Target: HMA domain-containing protein from Mesangiospermae.

Target sequence: MDYRLYCMTLRMNIDCNGCYHKIRRALLQMQELESHLIDRKHGRVSVCGAFIPQDVAIKIRKRTNRRVEILEVREAAPPPPPPAAGGGGDGGAGHMA

Starting nanobody (VHH), numbered sequentially along the chain: QWQLVESGGGLVQAGGSLRLSCTASGFTLSDYTNGWYRQTAGNEREWVAFITRAGITVYADSVKGRFTISRDNAKNTVYLQMNSLKPEDTAVYYCAAWEFIITTTAITREHYWGQGTPVTVSS

Structure prediction before any mutation:
């Protein structure tokens, strides 16, 4: 199985503080996740990292004992580097191309 | 204030090996995902390999099994070991470091880029 970079949005029921904390704990224990966002108001969990989407969804379901629905999967690629220039000196922000 | 400096490129026969190095100054590489891109003349840059903050490695299909990315945190350096080189691996190789950020709006990232090191694989 080959890892790729993904950003993935899941629908999950997050209707209580205990539910939120259980989900957050599960995500923090998963090393394949580089970042996450829990949107409690809309019942959504977004994750980015080097993973297989179905395996992550299954792992989250098993660790939280909650239904997980994949809403969107987007393969993430780092943005292309800027055109060749005189080198460093800028720690500026970028965005996905 | 910051630099990423690639080295180790050059001319090599097909089937040969090279190790590229990328050393950072002005920031800590292990705070970011680090990676290598390559660009052939007239084409878009393509990603080759990257290593996450947690040390998970990811490879493009075209290099899997032949290339290995690694990081030495004490030297603030990331490496690309390239084995079984083919003429189609000929490119300028760039080192990069970036951060993934999930927001509800536009994604803001810190990106650091090197100048590139040319690699030529002769048949």
């Amino acid at each position: 199985m080959d890892y790729r970079l993904y950003c993935m949005t899941l629908r999950m029921n997050i209707d209580c503080n205990g539910c939120y904390h259980k989900i957050r704990r599960a995500l923090l224990q998963m090393q394949e996740l580089e970042s996450h966002l829990i949107d409690r108001k809309h019942g959504r969990v977004s994750v980015c990292g080097a993973f297989i989407p179905q395996d992550v969804a299954i792992k989250i379901r098993k660790r939280t004992n909650r239904r997980v629905e994949i809403l969107e999967v987007r393969e993430a690629a780092p943005p292309p580097p800027p055109p060749a220039a005189g080198g460093g000196g800028d720690g500026g922000a970028g965005h996905m191309a | 204030q910051w630099q990423l400096v690639e080295s180790g490129g050059g001319l090599v026969q097909a089937g040969g090996s090279l190790r590229l190095s990328c050393t950072a100054s002005g920031f800590t590489l292990s705070d970011y995902t680090n990676g290598w891109y390559r660009q052939t003349a007239g084409n878009e840059r393509e990603w080759v390999a990257f290593i996450t903050r947690a040390g998970i490695t990811v490879y493009a299909d075209s290099v899997k099994g032949r290339f290995t990315i690694s990081r030495d945190n004490a030297k603030n350096t990331v490496y690309l070991q390239m084995n079984s080189l083919k003429p189609e691996d000929t490119a300028v190789y760039y080192c990069a470091a970036w951060e993934f950020i999930i927001t509800t709006t536009a994604i803001t990232r810190e990106h650091y880029w090197g100048q590139g090191t040319p690699v030529t694989v002769s048949s």

All structures were predicted, and every outcome came from comparing computed interfaces rather than from measurement.

## Variant 1: I107T

The CDR3 mutation I107T scored level with the starting design, which remained the current lead. Ile107 had only grazed target Arg74 and His95, whereas Thr107 rested against target Cys7 in a shifted pose. The new contact brought no net benefit.

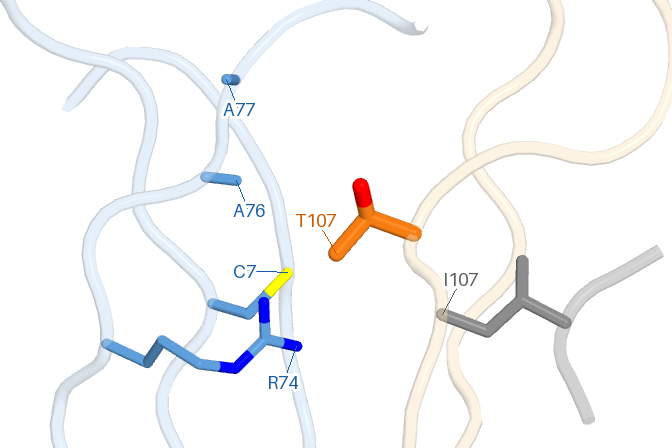
I107T near target Cys7, Arg74, Ala76 and Ala77, with the old binder laid onto the new pose (old side chain gray, new orange, target residues blue). The close-ups each come from a single predicted structure, whose polar contacts are dashed; only those that persist from model to model count as bonds in the text.

## Variant 2: R53N/V58T/T104V

R53N/V58T/T104V scored below the current lead and could not be placed reliably on the target. In CDR2, Arg53 had formed a salt bridge with target Glu34 and hydrogen-bonded to its backbone, while Val58 had packed against target Tyr3. Thr104 in CDR3 had only brushed target Leu37. Removing the positive charge was a plausible cost, but the three effects were not separated.

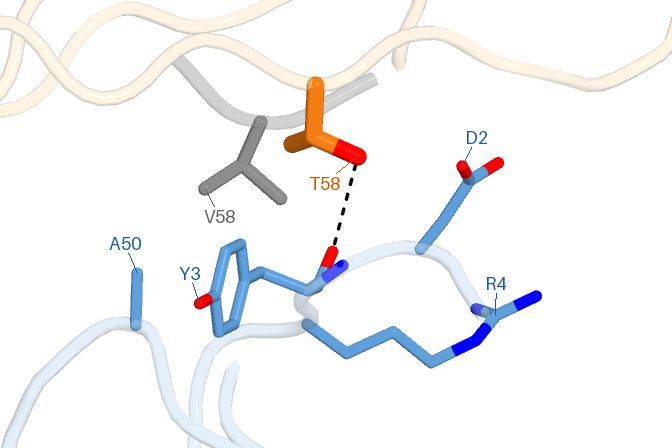
V58T with target Asp2, Tyr3, Arg4 and Ala50.

## Variant 3: W98F

With W98F in CDR3, the modelled interaction got stronger, and this variant became the current lead. Trp98 had lain against target Pro78, whereas Phe98 met target Leu5. As the pose shifted, binder Phe100 gained contact with target Cys7, and framework Trp113 left target Pro81. The smaller ring may have let CDR3 settle better against the hydrophobic side chains of the target strand.

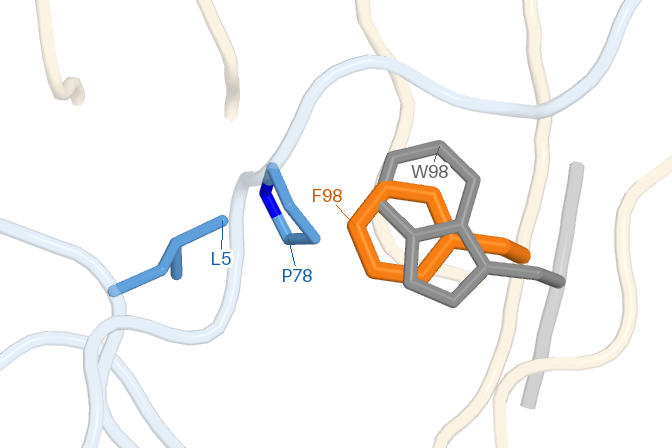
W98F with target Leu5 and Pro78.

## Variant 4: T33G

T33G, in CDR1, scored below the current lead. Thr33 had hydrogen-bonded to target Glu34, which glycine scarcely reached. The pose moved, adding some contacts but separating binder Ile107 from target Cys7 and Cys48. Having no side chain, glycine probably left unfilled space beside Glu34 and may have loosened the loop.

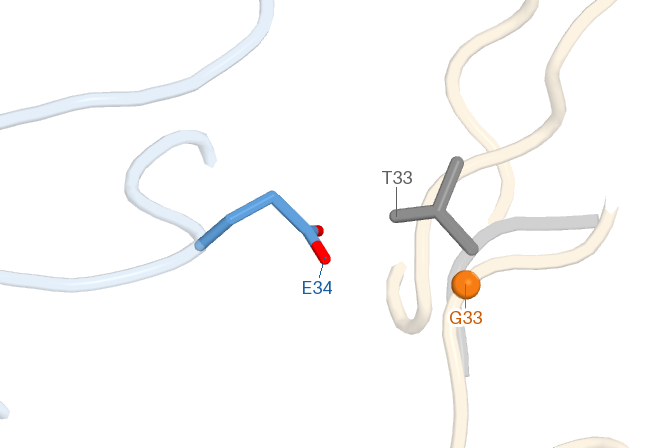
T33G with target Glu34.

## Variant 5: T33E

T33E made the modelled interaction much weaker. Binder Glu33 still touched target Glu34, but the hydrogen bond gave way to two negative charges at close range. Their repulsion was the likely cause. The shifted pose also brought framework Lys64 near target Arg4, another pairing of like charges.

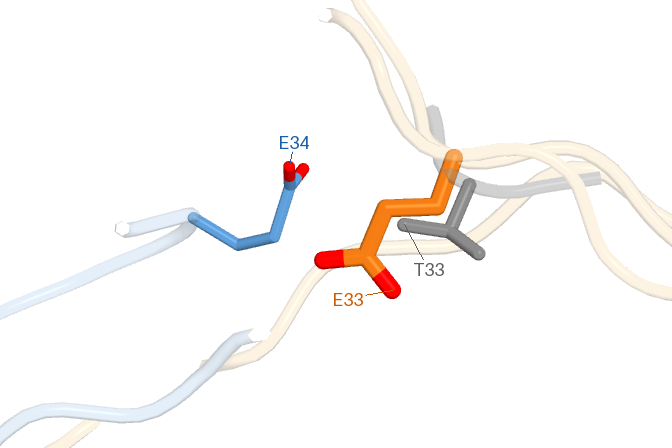
T33E with target Glu34.

## Variant 6: T33N/I56H/V58F

The combination T33N/I56H/V58F scored far below the current lead, with no dependable pose. It replaced Thr33, the hydrogen-bond partner of target Glu34, and two aliphatic CDR2 residues: Ile56, which had contacted target Tyr3, Glu32 and Ala50, and Val58, which had contacted target Tyr3 and Arg4. Two rings may have fitted this patch poorly, although no single mutation could be blamed.

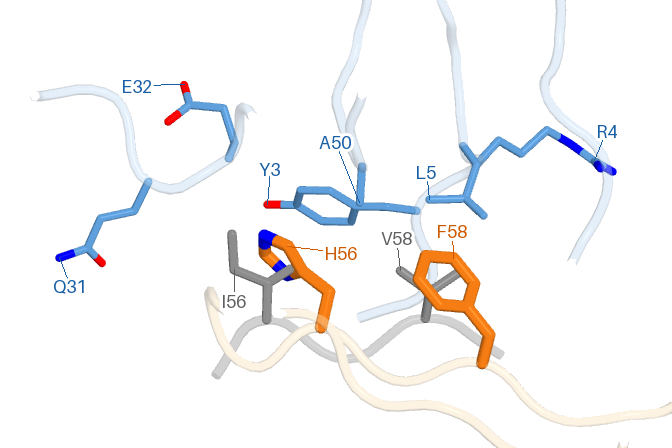
I56H/V58F with target Tyr3, Arg4, Leu5, Gln31, Glu32 and Ala50.

## Variant 7: R53Y

After R53Y in CDR2, the modelled interaction was much weaker. Arg53 had held target Glu34 through a salt bridge, packing and hydrogen bonds involving both backbones. Tyrosine kept the packing and hydrogen-bonded to the backbone of target Leu33 instead. A neutral, rigid ring apparently could not replace the charged network around Glu34.

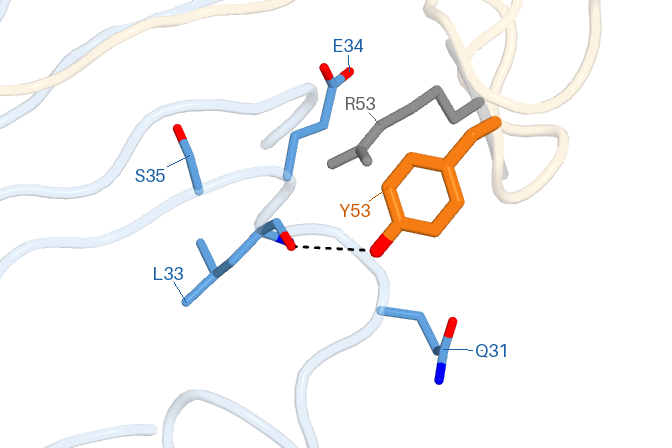
R53Y with target Gln31, Leu33, Glu34 and Ser35.

## Variant 8: I107V

I107V scored about the same as the current lead and was not carried forward. Valine packed against target Cys7 and Cys48, just as Ile107 did in the lead. A branched hydrophobic side chain one carbon shorter therefore seemed sufficient to cover these two strand residues.

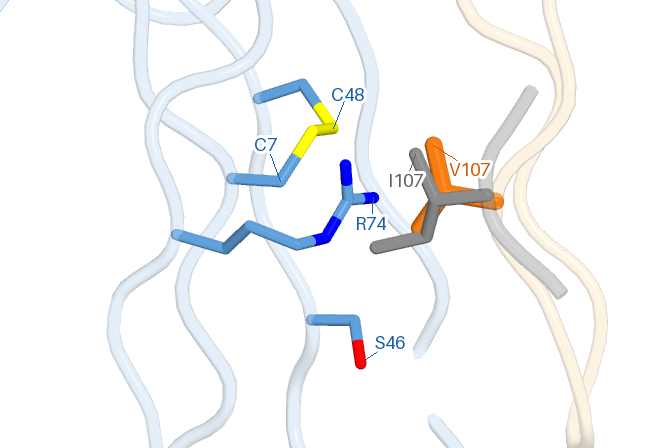
I107V with target Cys7, Ser46, Cys48 and Arg74.

## Variant 9: E110G

E110G in CDR3 weakened the modelled interaction. Glu110 had no consistent target partner, and Gly110 only skimmed target Gly91, so direct contacts did not explain the result. Binder Phe100 did lose its contact with target Cys7, suggesting that the flexible glycine might have disturbed the loop at a distance.

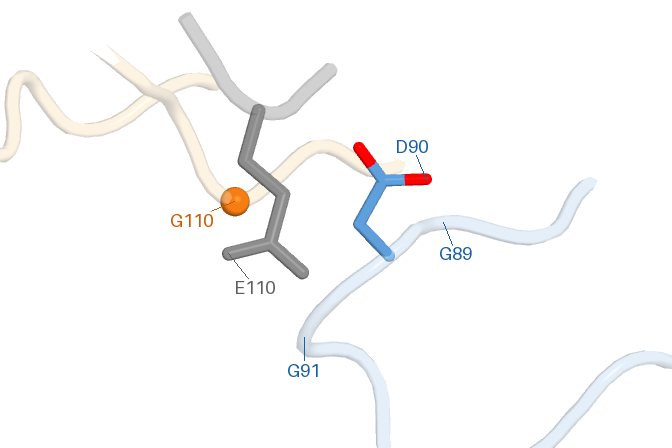
E110G with target Gly89, Asp90 and Gly91.

## Variant 10: T33L/I102L/E110K

T33L/I102L/E110K left the modelled interaction essentially unchanged, and the current lead was retained. Leu33 packed against target Glu34 in place of the hydrogen bond. In CDR3, Leu102 kept isoleucine's contacts with target Ser35 to Leu37 and Ser46 to Cys48, while Lys110, like glutamate, found no steady partner. The pose shifted, gaining some packing and losing some. Leucine appeared tolerable at both sites, although opposing effects could have cancelled.

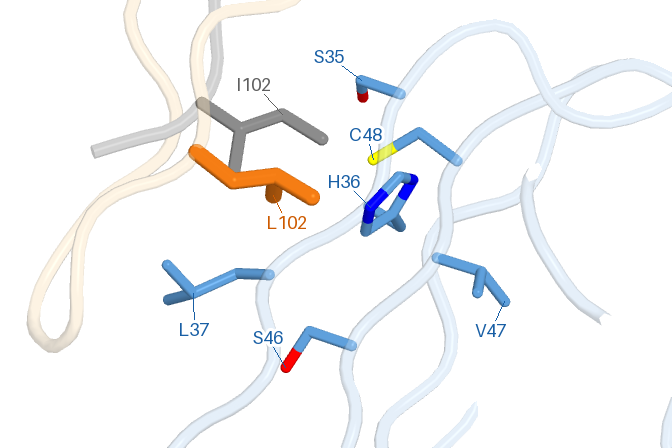
I102L with target Ser35, His36, Leu37, Ser46, Val47 and Cys48.

## Variant 11: T52W/V58W/H111N

T52W/V58W/H111N fell far below the current lead, and its placement on the target was uncertain. In CDR2, Thr52 had sat against target Glu34, and Val58 against target Tyr3 and Arg4; His111 in CDR3 had made no stable contact. Two tryptophans at small, already engaged positions may have crowded the interface, but their individual roles were unresolved.

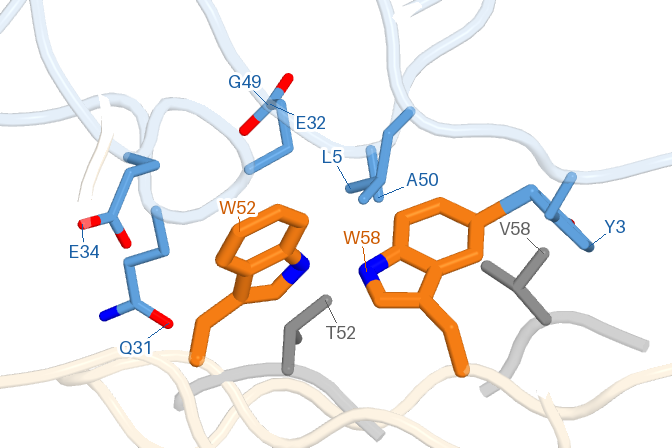
T52W/V58W with target Tyr3, Leu5, Glu32, Glu34 and Ala50.

## Variant 12: R53N/I56T/Y112F

With R53N/I56T/Y112F, the modelled interaction got weaker. Asn53 made only marginal contact with target Glu34, and Thr56 kept target Ala50 but lost Tyr3 and Glu32. In CDR3, Phe112 reached target Met96, where tyrosine had lacked a steady partner. The CDR2 losses probably outweighed that addition.

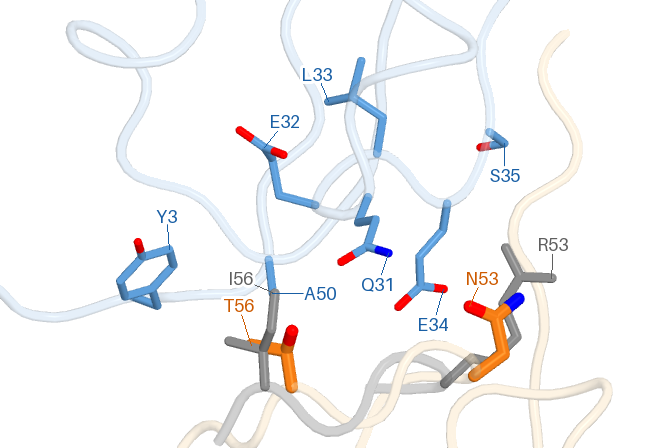
R53N/I56T with target Tyr3, Glu32, Glu34 and Ala50.

## Variant 13: R53P/V58L/Y112W

R53P/V58L/Y112W scored below the current lead. Pro53 touched target Glu34 without arginine's salt bridge or hydrogen bonds, and binder Thr52 lost contact with the same residue. Leu58 added target Leu5 and Ala50 to valine's partners, and Trp112 reached target Met96. Broader packing apparently did not compensate for proline, which has neither a charge nor a backbone NH to offer.

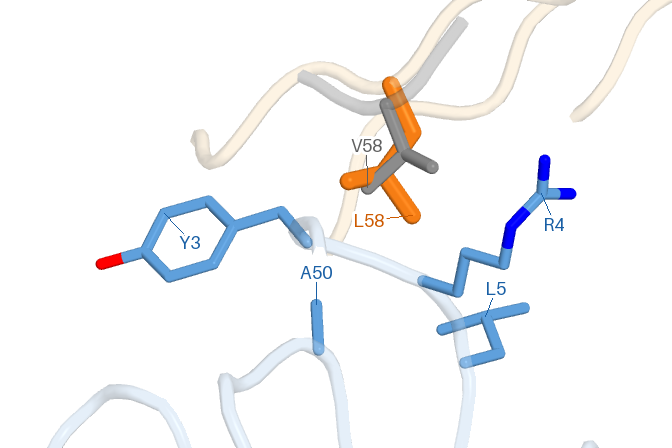
V58L with target Tyr3, Arg4, Leu5 and Ala50.

## Variant 14: I107S

I107S gave a weaker modelled interaction. Ile107 had covered target Cys7 and Cys48, whereas serine made no lasting contact. In the shifted pose, binder Phe100 also moved from target Cys7 to Leu5. Since valine was tolerated, as was threonine in the starting design, serine may have lacked the branched bulk needed to reach the target.

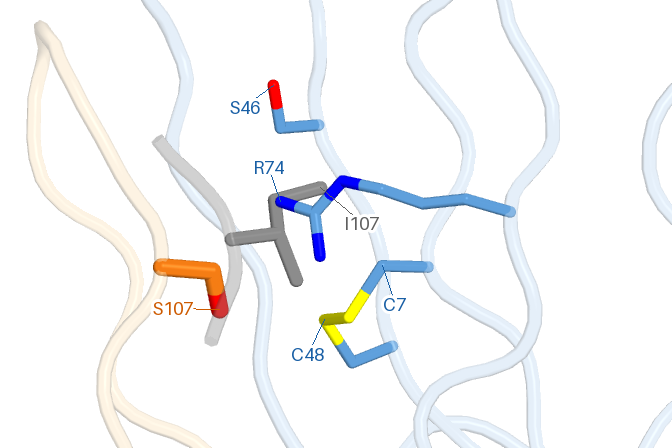
I107S with target Cys7, Ser46, Cys48 and Arg74.

## Variant 15: R53N

On its own, R53N scored below the current lead. The short, neutral asparagine hardly reached target Glu34, and arginine's salt bridge and hydrogen bonds disappeared. The pose shifted, bringing binder Phe50 onto target Pro78 and binder Arg109 onto target Pro79, without making up the loss. This result suggested that R53N had also contributed to the declines in variants 2 and 12.

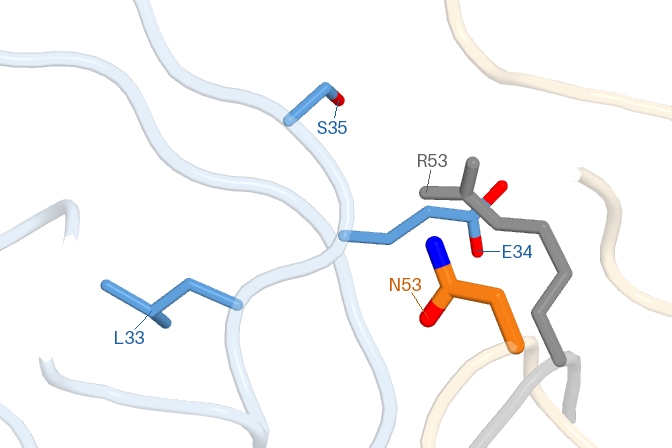
R53N with target Leu33, Glu34 and Ser35.

## Variant 16: T33Y

T33Y scored far below the current lead and yielded no trustworthy pose, so its new contacts could not be read. Thr33 had been within hydrogen-bonding distance of target Glu34. Because leucine had been tolerated in variant 10 without that bond, the bulk of the aromatic ring was the more likely problem.

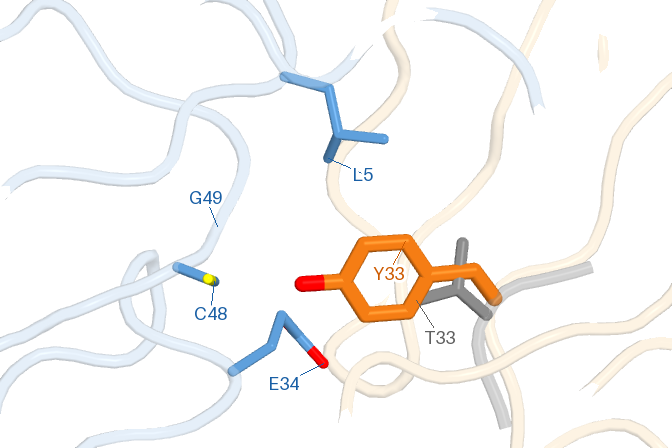
T33Y with target Leu5, Glu34, Cys48 and Gly49.

## Variant 17: F100Y/R109E/H111F

The CDR3 combination F100Y/R109E/H111F scored far above the current lead and replaced it, with W98F retained. Tyr100 kept phenylalanine's contacts with target Cys7, Cys48 and Ala76 and added Glu34 and Ser35. Arg109 had hydrogen-bonded to the backbone of target Ala76 and touched Pro78; Glu109 instead formed a salt bridge with target Arg74, packed against Ala76 and Ala77, and hydrogen-bonded to the Ala77 backbone. Phe111 also met target Ala77, where histidine had made no steady contact.

Binder Tyr37 and Phe98 gained contacts with target Ala77, and binder Thr104 with target Asp39, while binder Ile102 and Ile107 gave up some strand packing. Complementary charge and closer enclosure of Ala77 plausibly explained the gain, but the credit belonged to the three mutations jointly.

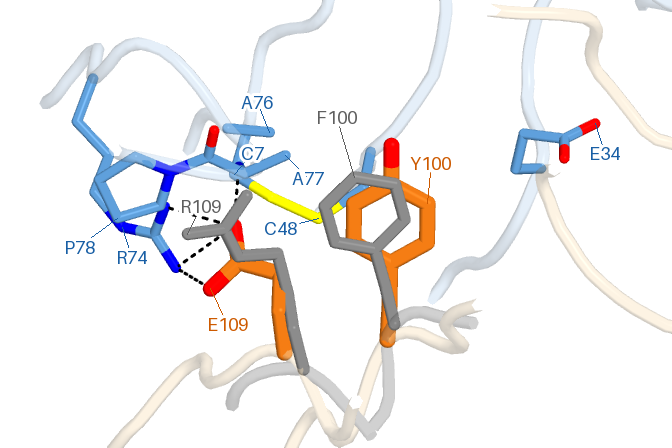
F100Y/R109E with target Cys7, Glu34, Cys48, Arg74, Ala76, Ala77 and Pro78.

## Variant 18: F50H/T104L/E109R

F50H/T104L/E109R made the modelled interaction much weaker than that of the current lead. Arg109 kept the hydrogen bond to the target Ala77 backbone but lost glutamate's packing and its salt bridge with target Arg74. His50 in CDR2 retained target Leu5 but not Ala77, while Leu104 touched target Leu37 as well as Asp39. In the shifted pose, binder Tyr37 and Phe98 also lost Ala77. The result fitted a role for the charge pair and the nearby packing, without isolating either.

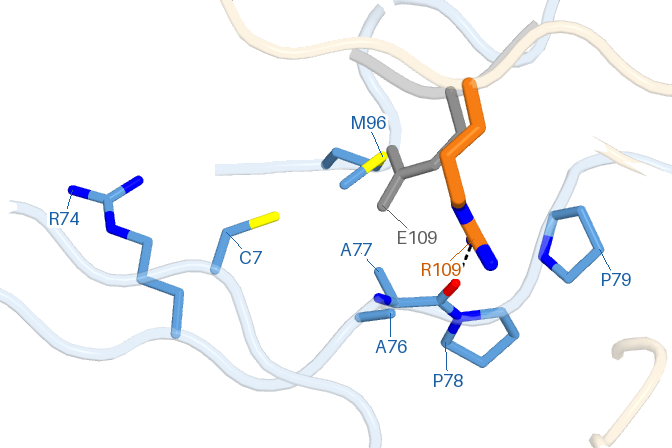
E109R with target Cys7, Arg74, Ala76, Ala77 and Pro78.

## Variant 19: I107Q

I107Q scored far below the current lead. Glutamine still touched target Cys7, but the hydrogen bond from the Ile107 backbone to target Arg74 was lost. As the pose moved, binder Tyr100 left target Ser35, and binder Thr104 left target Asp39. A longer, polar side chain probably seated CDR3 less well than a compact, branched one.

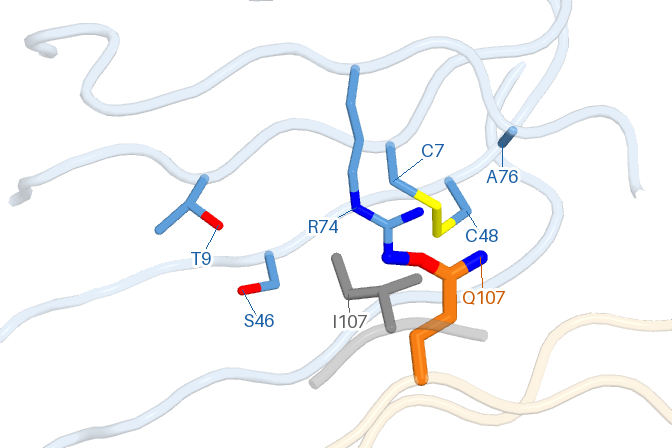
I107Q with target Cys7, Thr9, Ser46, Cys48, Arg74 and Ala76.

## Overall best design

Variant 17, carrying W98F/F100Y/R109E/H111F, was the best of the series. It scored far above the starting design, and its interface was predicted with confidence.

Final sequence: QWQLVESGGGLVQAGGSLRLSCTASGFTLSDYTNGWYRQTAGNEREWVAFITRAGITVYADSVKGRFTISRDNAKNTVYLQMNSLKPEDTAVYYCAAFEYIITTTAITEEFYWGQGTPVTVSS

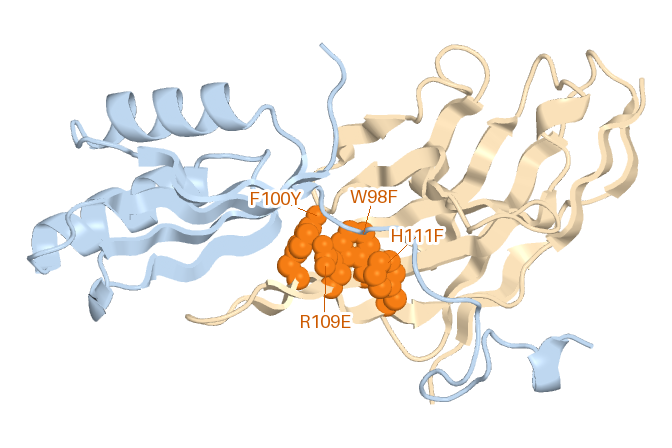
The whole final complex, with the target pale blue, the binder pale orange and the side chains that differ from the start as orange spheres.

## What the predictions favored

Around target Glu34, the predictions favored a long, positive side chain at binder position 53, with small residues at 33 and 52. Every variant lacking Arg53 scored lower. Position 33 suited threonine and tolerated leucine in one combination. Nearby, aliphatic Ile56 and Val58 covered target Tyr3, Arg4, Glu32 and Ala50, although neither was mutated alone.

In CDR3, the predictions favored phenylalanine over tryptophan at 98, against target Leu5; an aliphatic residue at 102, across target Ser35 to Leu37 and Cys48; and a compact, branched residue at 107, beside target Cys7. Tyr100, Glu109 and Phe111 were favored as a set, placing aromatic rings on target Ala76 and Ala77 and a negative charge opposite target Arg74.

The predictions argued against glycine, glutamate or tyrosine at binder position 33, neutral replacements at 53, serine or glutamine at 107, and glycine at 110. Combinations that put rings at 52, 56 or 58, or that replaced Phe50, Thr104 and Glu109 together, were also disfavored.